# Editing a minibinder against Nocardioides barstar

Target, barstar (barnase inhibitor) from Nocardioides: MSGLEALLDGLLAPGVHRLHPSYDVGGLRPVVEHAGWRWAHLDGWTRETKGEVLHGLGEVLGFPEHYGRNLDALADCLDDICDATVLVWEGWGAFAVTDEPTFAVVVEILRRRTGRKGAAAFSVLLTGAGLDLALPELD

Starting minibinder, 92 residues: GLEVDENGNLLFSPEDHEGLYKIIDLKDKEKDPEKRNKKILLEAVKAIHRLEKLGFRASAIYSPKKKTITFTIVVRKKDGSLEEFTLTVKLQ

In silico complex, binder last:
């Protein structure tokens, strides 16, 4: 059983993980959706700024039009997610290197949401170039 | 693109060589370690993005404590199996 299968089956707790490059992101959507999870894909390869990342997150997670595109608004909208969701953030290193302090806050907001008991399951998968964050890796 | 020799060993493409030359050049020219490391990792992001656009699966992880970048490249062989190549580049 792969690490992704274990996550989708509920055998691993939701969280923020690195995704081993043996996974082809282009083929993951059917796998995720067949397991009953909503698919969200953030193309981060050229997203280097807070604004670009917050805008992208709102788009791919389906946040409402009144989403203010700030860190507090991100946290509030994540709390409102009501269906099991996998967010794949491809190319996360662009933001992580360019604005490491803000990236750390964004990751912490995401991690806190993944740990909320009683809420719809929410998991984040990071893939591509980035920093050594001591995150667990799915392979 | 990504190539292997007659024994299955990984050979870098011209695009991979370009990314490595940029990383090597930055090591020699940028003296401020923080500035240098950011530039190097951004070039690694571009190199991995290029490999992915060519149909390869790859990652690069920068470890400032170890002063390394570790590249992982996954190749799908003709029989459908996956082969993984890892390269660690030490930085100053």
């Amino acid at each position: 059983m792969s690490g992704l299968e274990a996550l989708l089956d509920g055998l691993l707790a939701p969280g923020v993980h690195r995704l081993h490059p043996s996974y082809d992101v282009g083929g993951l959507r059917p796998v995720v959706e067949h397991a009953g999870w909503r698919w969200a894909h953030l193309d981060g390869w050229t997203r280097e700024t807070k604004g670009e990342v917050l805008h992208g997150l709102g788009e791919v997670l389906g946040f409402p039009e009144h989403y203010g595109r700030n860190l507090d608004a991100l946290a509030d909208c994540l709390d409102d997610i009501c269906d099991a969701t996998v967010l794949v953030w491809e190319g996360w290193g662009a933001f992580a290197v360019t604005d490491e302090p803000t990236f750390a806050v964004v990751v912490e907001i995401l991690r806190r949401r993944t740990g909320r008991k009683g809420a719809a399951a929410f998991s984040v998968l990071l893939t591509g170039a980035g920093l050594d964050l001591a995150l667990p890796e799915l392979d | 693109g990504l190539e292997v020799d007659e024994n299955g060993n990984l050979l870098f493409s011209p695009e991979d060589h370009e990314g490595l030359y940029k990383i090597i050049d930055l090591k020699d020219k940028e003296k401020d370690p923080e500035k240098r490391n950011k530039k190097i990792l951004l070039e690694a992001v571009k190199a991995i993005h290029r490999l992915e656009k060519l149909g390869f699966r790859a990652s690069a992880i920068y470890s400032p404590k170890k002063k390394t970048i570790t590249f992982t490249i996954v190749v799908r062989k003709k029989d459908g199996s996956l082969e993984e190549f890892t390269l660690t580049v030490k930085l100053q």

The binder's first helix lies against target Trp45, Gly93, Ala94, Val97 and Ala129. Its fourth strand runs beside target residues 128 to 132, hydrogen-bonding backbone to backbone, while its sheet also meets the target loop from His20 to Asp24. All complexes described here are models, and every binding outcome is a prediction drawn from them rather than a measurement.

## A60I

Binder Ala60, in the fourth strand, rests on target Ala129 and forms a backbone hydrogen bond with target Gly130. With isoleucine here, predicted affinity falls steeply from that of the starting design. No reliable binding mode emerges, possibly because a branched side chain cannot fit where the backbones meet.

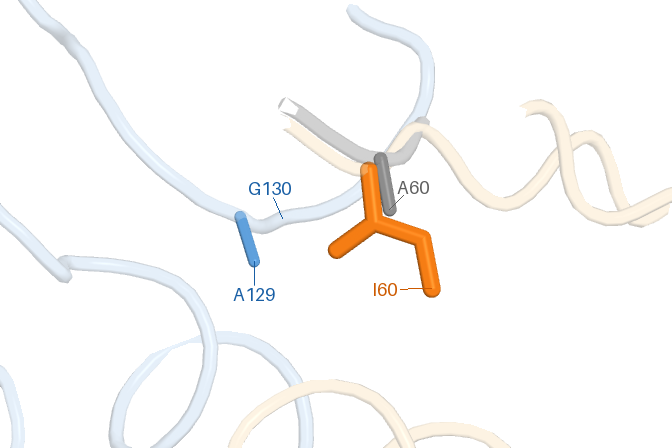
Edit A60I beside target Ala129 and Gly130, with the old side chain gray, the new one orange and target residues blue. The close-ups each come from a single predicted structure, whose polar contacts are dashed; the text counts only contacts that most of the models share.

## T72S + V74T

In the binder's fifth strand, Thr72 contacts target Pro21, and Val74 contacts target Pro21 and Ser22. The edited design is disfavored by the calculation, and its placement is uncertain. Both edits remove nonpolar surface, which may weaken packing against the proline ring.

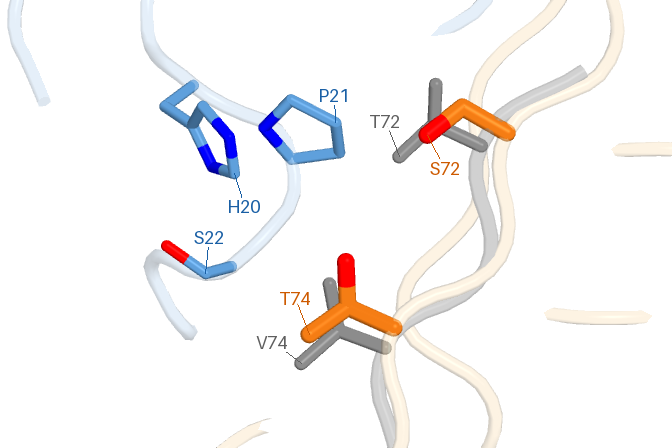
Edits T72S and V74T near target His20, Pro21 and Ser22.

## I48K + A58M + E84D

Binder Ile48 leans on target Trp45 and Ala129, binder Ala58 grazes target Pro21 and Gly128, and binder Glu84 hydrogen-bonds to target His20. Changing all three is predicted to weaken binding greatly. The model settles on no dependable arrangement. A charge on a nonpolar patch, added bulk and a shortened acid are all plausible causes.

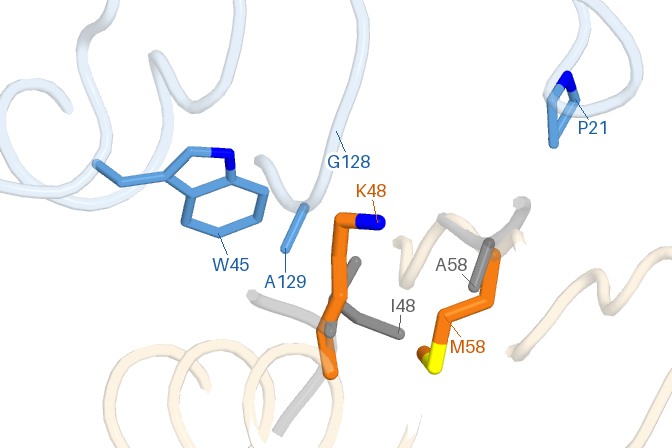
Edits I48K and A58M with target Pro21, Trp45, Gly128 and Ala129.

## I61R

Binder Ile61, in the fourth strand, lies against target Asp132. Predicted affinity decreases with arginine. The new side chain still touches Asp132 but also approaches target Arg18, so repulsion may outweigh any attraction to the acid. The starting design remains the running best.

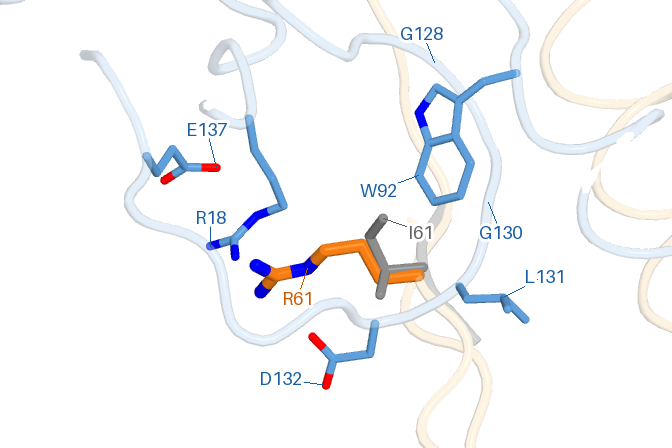
Edit I61R among target residues including Arg18, Leu131 and Asp132.

## L41M

Leu41, on the binder's helix, touches target Val97 and Leu131. Methionine is strongly favored by the calculation, and this design becomes the running best. Met41 keeps those partners and adds target Gly93, Ala129 and Gly130, while binder Ala60 gains a backbone hydrogen bond to target Gly128. The longer, flexible side chain probably fills space that these small target residues leave open.

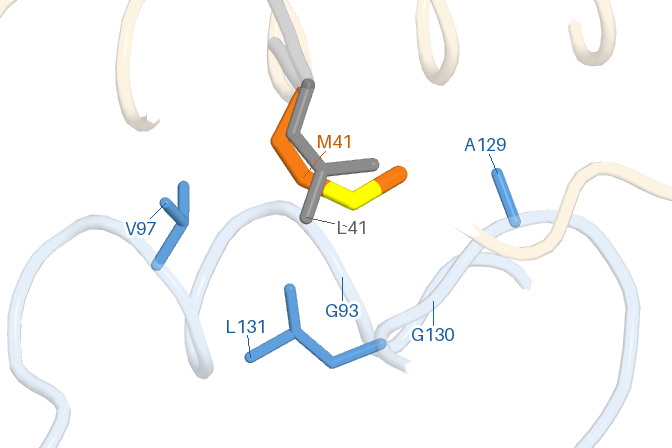
Edit L41M with target Gly93, Val97, Ala129, Gly130 and Leu131.

## H49R + S63D

Binder His49 sits against target Trp45, and binder Ser63 hydrogen-bonds to target Asp132. This design is inferior by the score to the running best. Arg49 only brushes the tryptophan, Asp63 places a negative charge beside Asp132, and the salt bridge from binder Lys66 to Asp132 disappears. Repulsion between the acids is a likely contributor, though the edits are not separated.

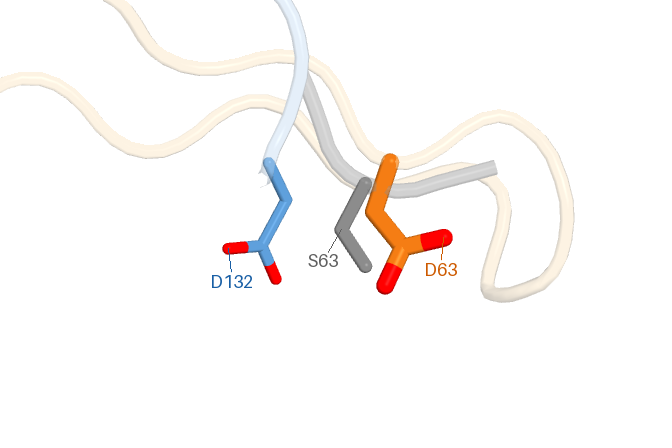
Edit S63D next to target Asp132.

## I40V + M41F + E52N

On the binder's helix, Ile40 has no stable target contact, Met41 spans target Gly93, Val97 and residues 129 to 131, and Glu52 touches target Trp45 near target Glu90. Predicted affinity rises, and all three edits are carried forward.

Val40 stays clear of the target. Phe41 keeps the methionine's partners except Leu131, and Asn52 retains Trp45 without bringing a like charge near Glu90. Binder Ile61 and Tyr62 also gain contacts. Aromatic packing and relief of repulsion could each contribute.

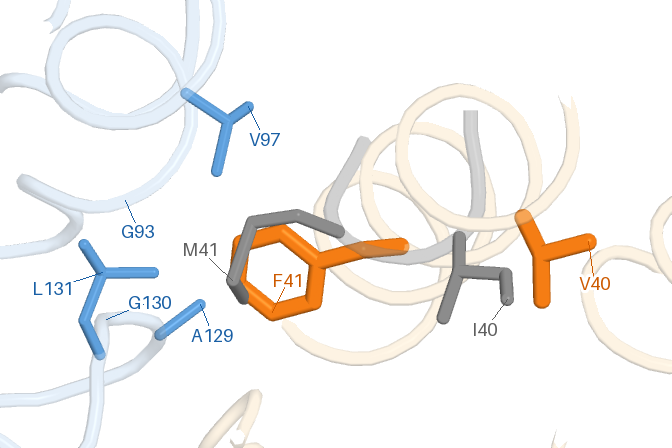
Edits M41F and I40V with target Gly93, Val97 and residues 129 to 131.

## H49R

Binder His49, which contacts target Trp45, now becomes arginine on its own. Predicted affinity is essentially unchanged, and the edit is not kept. Arg49 lies on the tryptophan, although binder Asn52 loses touch with it. This tolerance points toward S63D as the earlier liability, albeit in a different background.

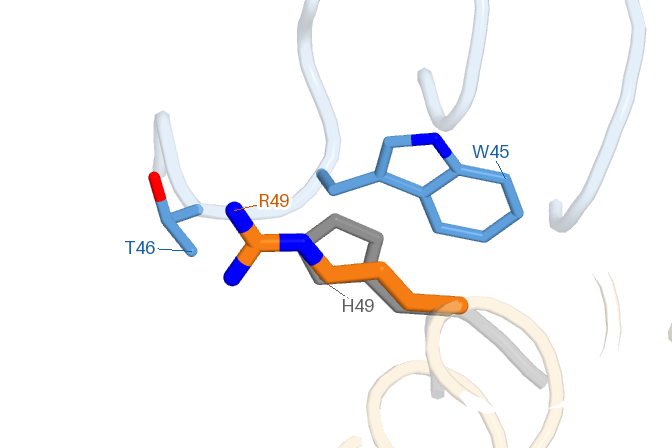
Edit H49R near target Trp45 and Thr46.

## Q92N

Gln92, the binder's last residue, makes no lasting contact with the target. The calculation is indifferent to asparagine, which also stays off the interface. The running best keeps glutamine.

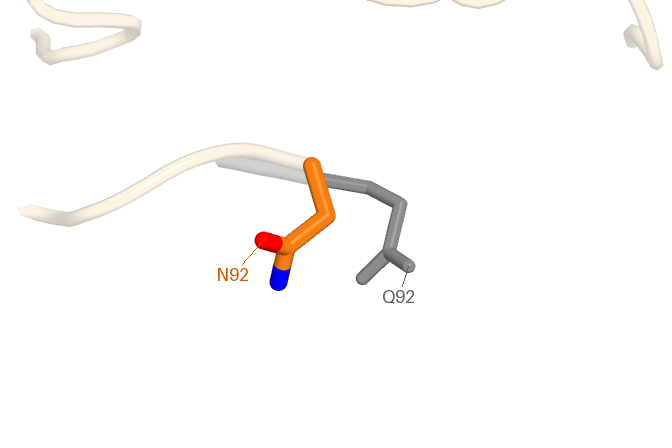
Edit Q92N, with no target residue close enough to draw.

## V45I

Binder Val45, on the helix, contacts target Trp45 and Ala129. Isoleucine leaves predicted affinity about level and is not adopted here. It reaches target Gly93 and Ala94 as well, but binder Leu42 loses Ala94 and binder Ile61 loses target Leu131, so gains and losses may cancel.

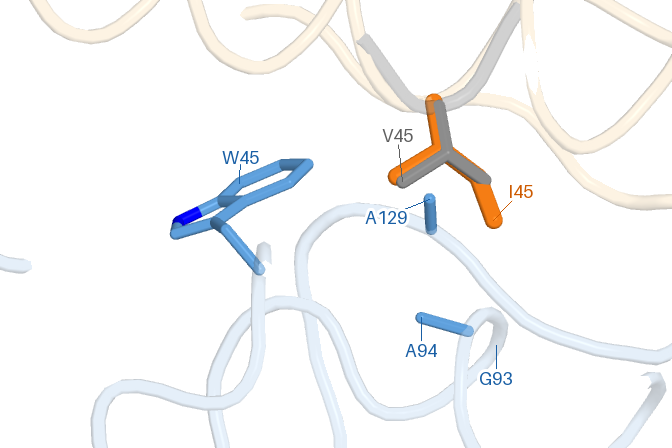
Edit V45I with target Trp45, Gly93, Ala94 and Ala129.

## A60Q + Y62V

Binder Ala60 and Tyr62 form backbone hydrogen bonds with the target strand, and the tyrosine ring covers target Val97 and Leu131. Predicted affinity decreases sharply. The hydrogen bonds survive, but Val62 cannot reach Val97, and Gln60 contacts target Ala129 while binder Phe41 loses it. Crowding at position 60 and removal of the ring may both be costly.

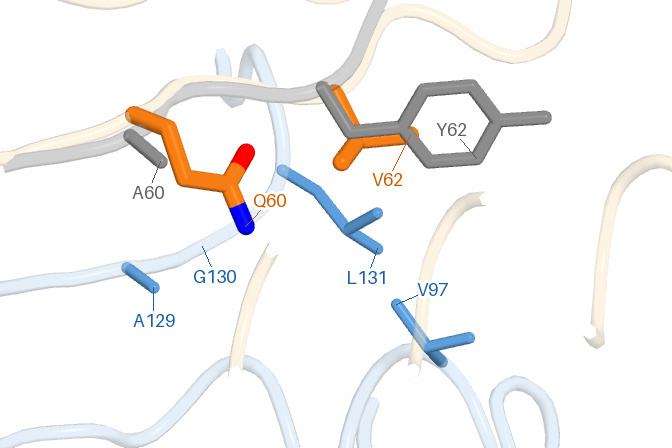
Edits Y62V and A60Q with target Val97, Ala129, Gly130 and Leu131.

## F41N + T72V + V74S

Binder Phe41 covers target Gly93, Val97, Ala129 and Gly130, while binder Thr72 and Val74 meet the target loop at Pro21. The combination is heavily disfavored by the calculation and yields no trustworthy complex. A small polar amide seems ill suited to the nonpolar site at position 41, but the sheet edits may share responsibility.

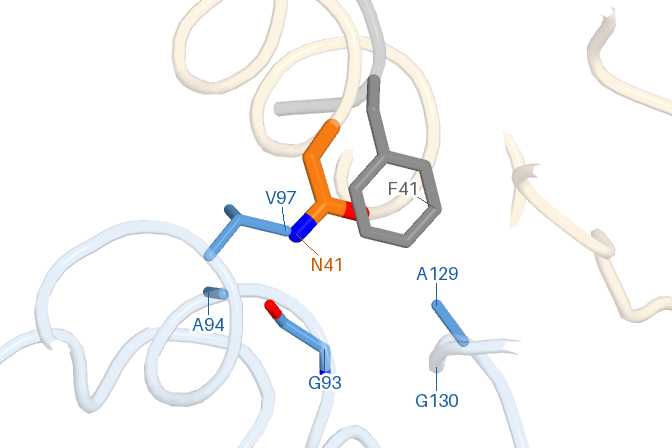
Edit F41N, laid onto the earlier design's pose, with target Gly93, Ala94, Val97, Ala129 and Gly130.

## P14F + V45I

Pro14, in the binder's second strand, has no persistent target contact, and binder Val45 touches target Trp45 and Ala129. Together the edits are predicted to strengthen binding, giving a new running best. Ile45 again adds target Gly93 and Ala94, while binder Glu84 loses its hydrogen bond to target His20. Because V45I alone is neutral, Phe14 appears to matter, by itself or with Ile45. It stays away from the target, so the contacts do not explain the gain.

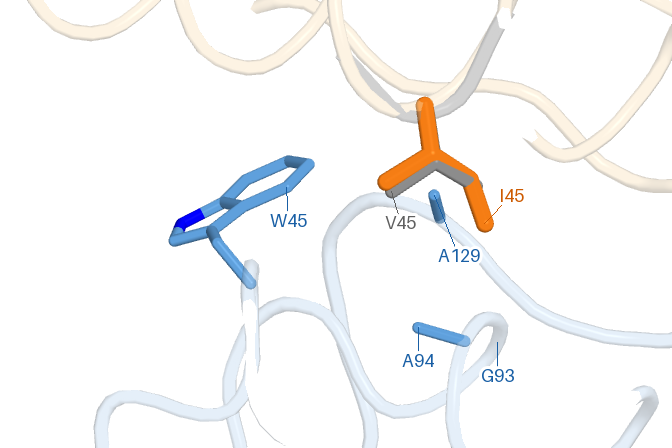
Edit V45I, from the paired design, with target Trp45, Gly93, Ala94 and Ala129.

## F41L

Binder Phe41, lying over target Gly93, Val97, Ala129 and Gly130, reverts to leucine. Predicted affinity falls. Leu41 touches only Val97, and binder Ser63 loses its hydrogen bond to target Asp132. As with the methionine comparison, leucine seems too short to fill this site, so phenylalanine stays.

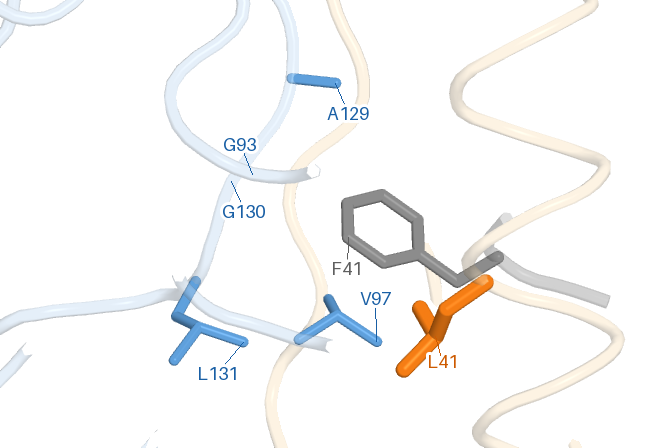
Edit F41L with target Gly93, Val97, Ala129, Gly130 and Leu131.

## I45W + A60K + S63G

Binder Ile45 contacts target Trp45, Gly93, Ala94 and Ala129, while binder Ala60 and Ser63 hydrogen-bond to target Gly130 and Asp132, respectively. The resulting design is far inferior by the score. The new tryptophan touches more of the target, including Gly91 and Trp92, but the binder shifts and both hydrogen bonds vanish. The added bulk may push the paired strands apart.

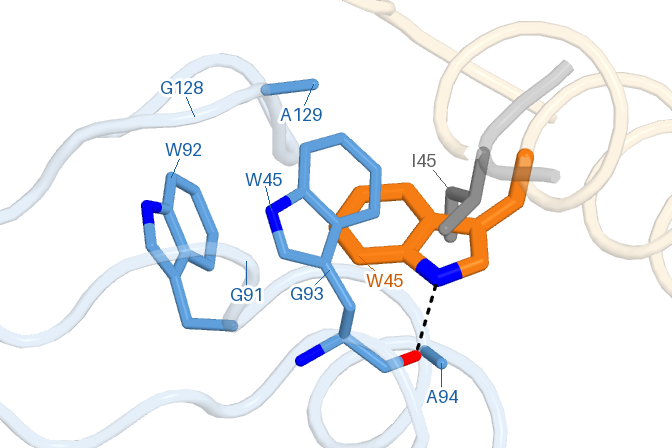
Edit I45W among target residues including Trp45, Gly91, Trp92 and Ala129.

## H49K

Binder His49, against target Trp45, is replaced by lysine. The edit is predicted to weaken binding. Lys49 still touches the tryptophan, and binder Asn52 no longer does. Arginine causes the same loss without a penalty, so the contacts leave the difference unexplained. Perhaps the flat groups of histidine and arginine suit the indole ring better.

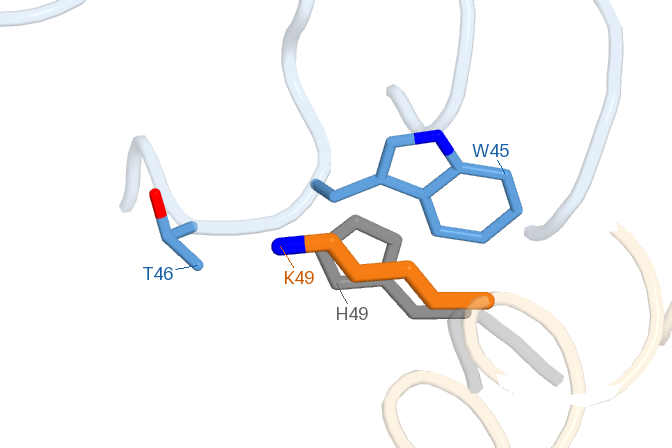
Edit H49K near target Trp45 and Thr46.

## R57L + A60F

Binder Arg57 hydrogen-bonds to the backbone of target Ser22 and touches target Asp24, while binder Ala60 pairs with target Gly130. Predicted affinity decreases by a wide margin. Leu57 keeps Asp24 but forfeits the hydrogen bond. Phe60 contacts target Ala129, which binder Phe41 loses, and binder Ile45 parts from target Trp45. Crowding at position 60 is again plausible, alongside the lost polar contact.

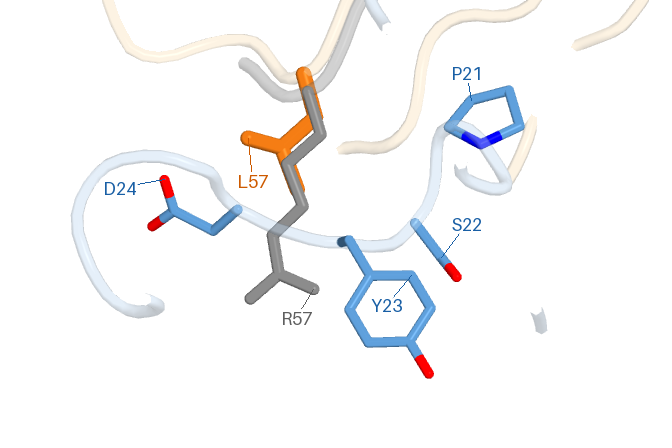
Edit R57L beside target Pro21, Ser22, Tyr23 and Asp24.

## T88I

Thr88, in the binder's sixth strand, has no regular partner on the target. Isoleucine makes no appreciable difference to predicted affinity and likewise finds no partner. The edit is set aside.

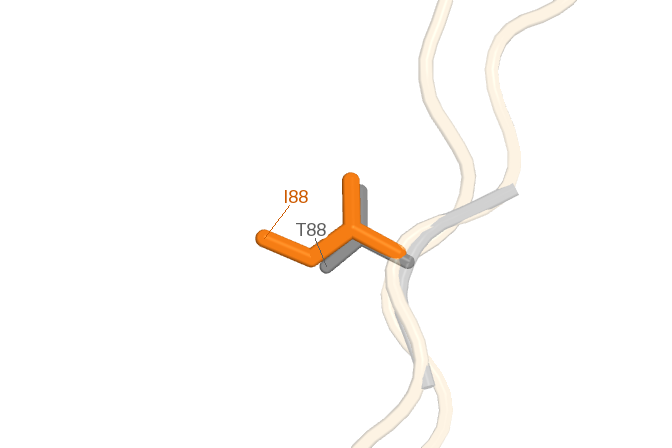
Edit T88I, with no target residue within drawing range.

## H49D + Y62F + E84S

Binder His49 contacts target Trp45, binder Tyr62 covers target Val97 and Leu131, and binder Glu84 only skims target His20. The calculation disfavors this design relative to the running best. Phe62 preserves the tyrosine's contacts, Ser84 leaves the interface, and Asp49 touches Trp45 while binder Asn52 loses it. An acid against the indole may be unfavorable, but no edit is isolated.

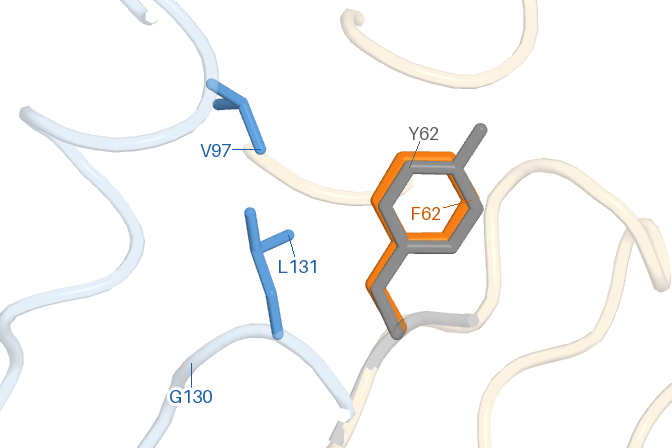
Edit Y62F with target Val97, Gly130 and Leu131.

## The overall best design

The design from the P14F + V45I step is the best overall. It differs from the start by P14F + I40V + L41F + V45I + E52N, has a confidently modeled interface and is predicted to bind far more strongly.

Final sequence: GLEVDENGNLLFSFEDHEGLYKIIDLKDKEKDPEKRNKKVFLEAIKAIHRLNKLGFRASAIYSPKKKTITFTIVVRKKDGSLEEFTLTVKLQ

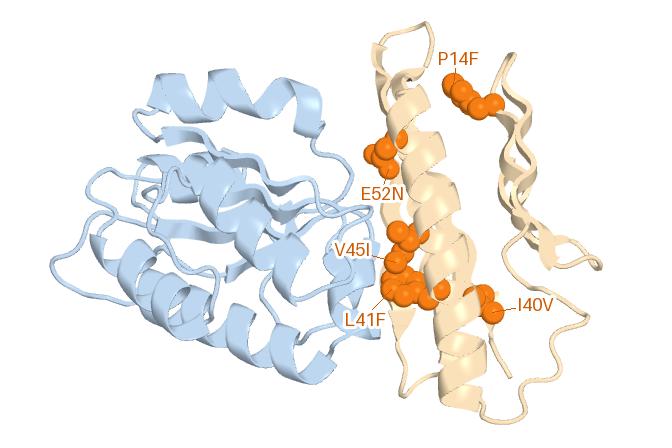
The final complex, with the target pale blue, the binder pale orange and side chains that differ from the start shown as orange spheres.

## What the target wants from a binder

The predictions most clearly favor a long or aromatic nonpolar side chain at binder position 41, methionine or phenylalanine rather than leucine, over target Gly93, Val97, Ala129 and Gly130. Along the same helix, the favored design has a medium aliphatic residue at position 45, isoleucine at 48, histidine at 49 and neutral asparagine at 52, all around target Trp45. Valine serves about as well as isoleucine at 45, and arginine is tolerated at 49.

In the binder's fourth strand, the predictions favor intact backbone pairing with target Gly130 and Asp132, with alanine at position 60, isoleucine at 61, an aromatic ring at 62 and a neutral hydrogen-bonding serine at 63. Binder Arg57, Thr72 and Val74 cover the target loop around Pro21. Much of this evidence comes from combined edits and is correspondingly less certain.

The calculations argue against bulk at binder position 60, where every larger residue tried belongs to a strongly disfavored design, and against lysine at 49. They also suggest avoiding polar or charged replacements at 41 and 48, a positive charge near target Arg18 and a negative charge beside target Asp132.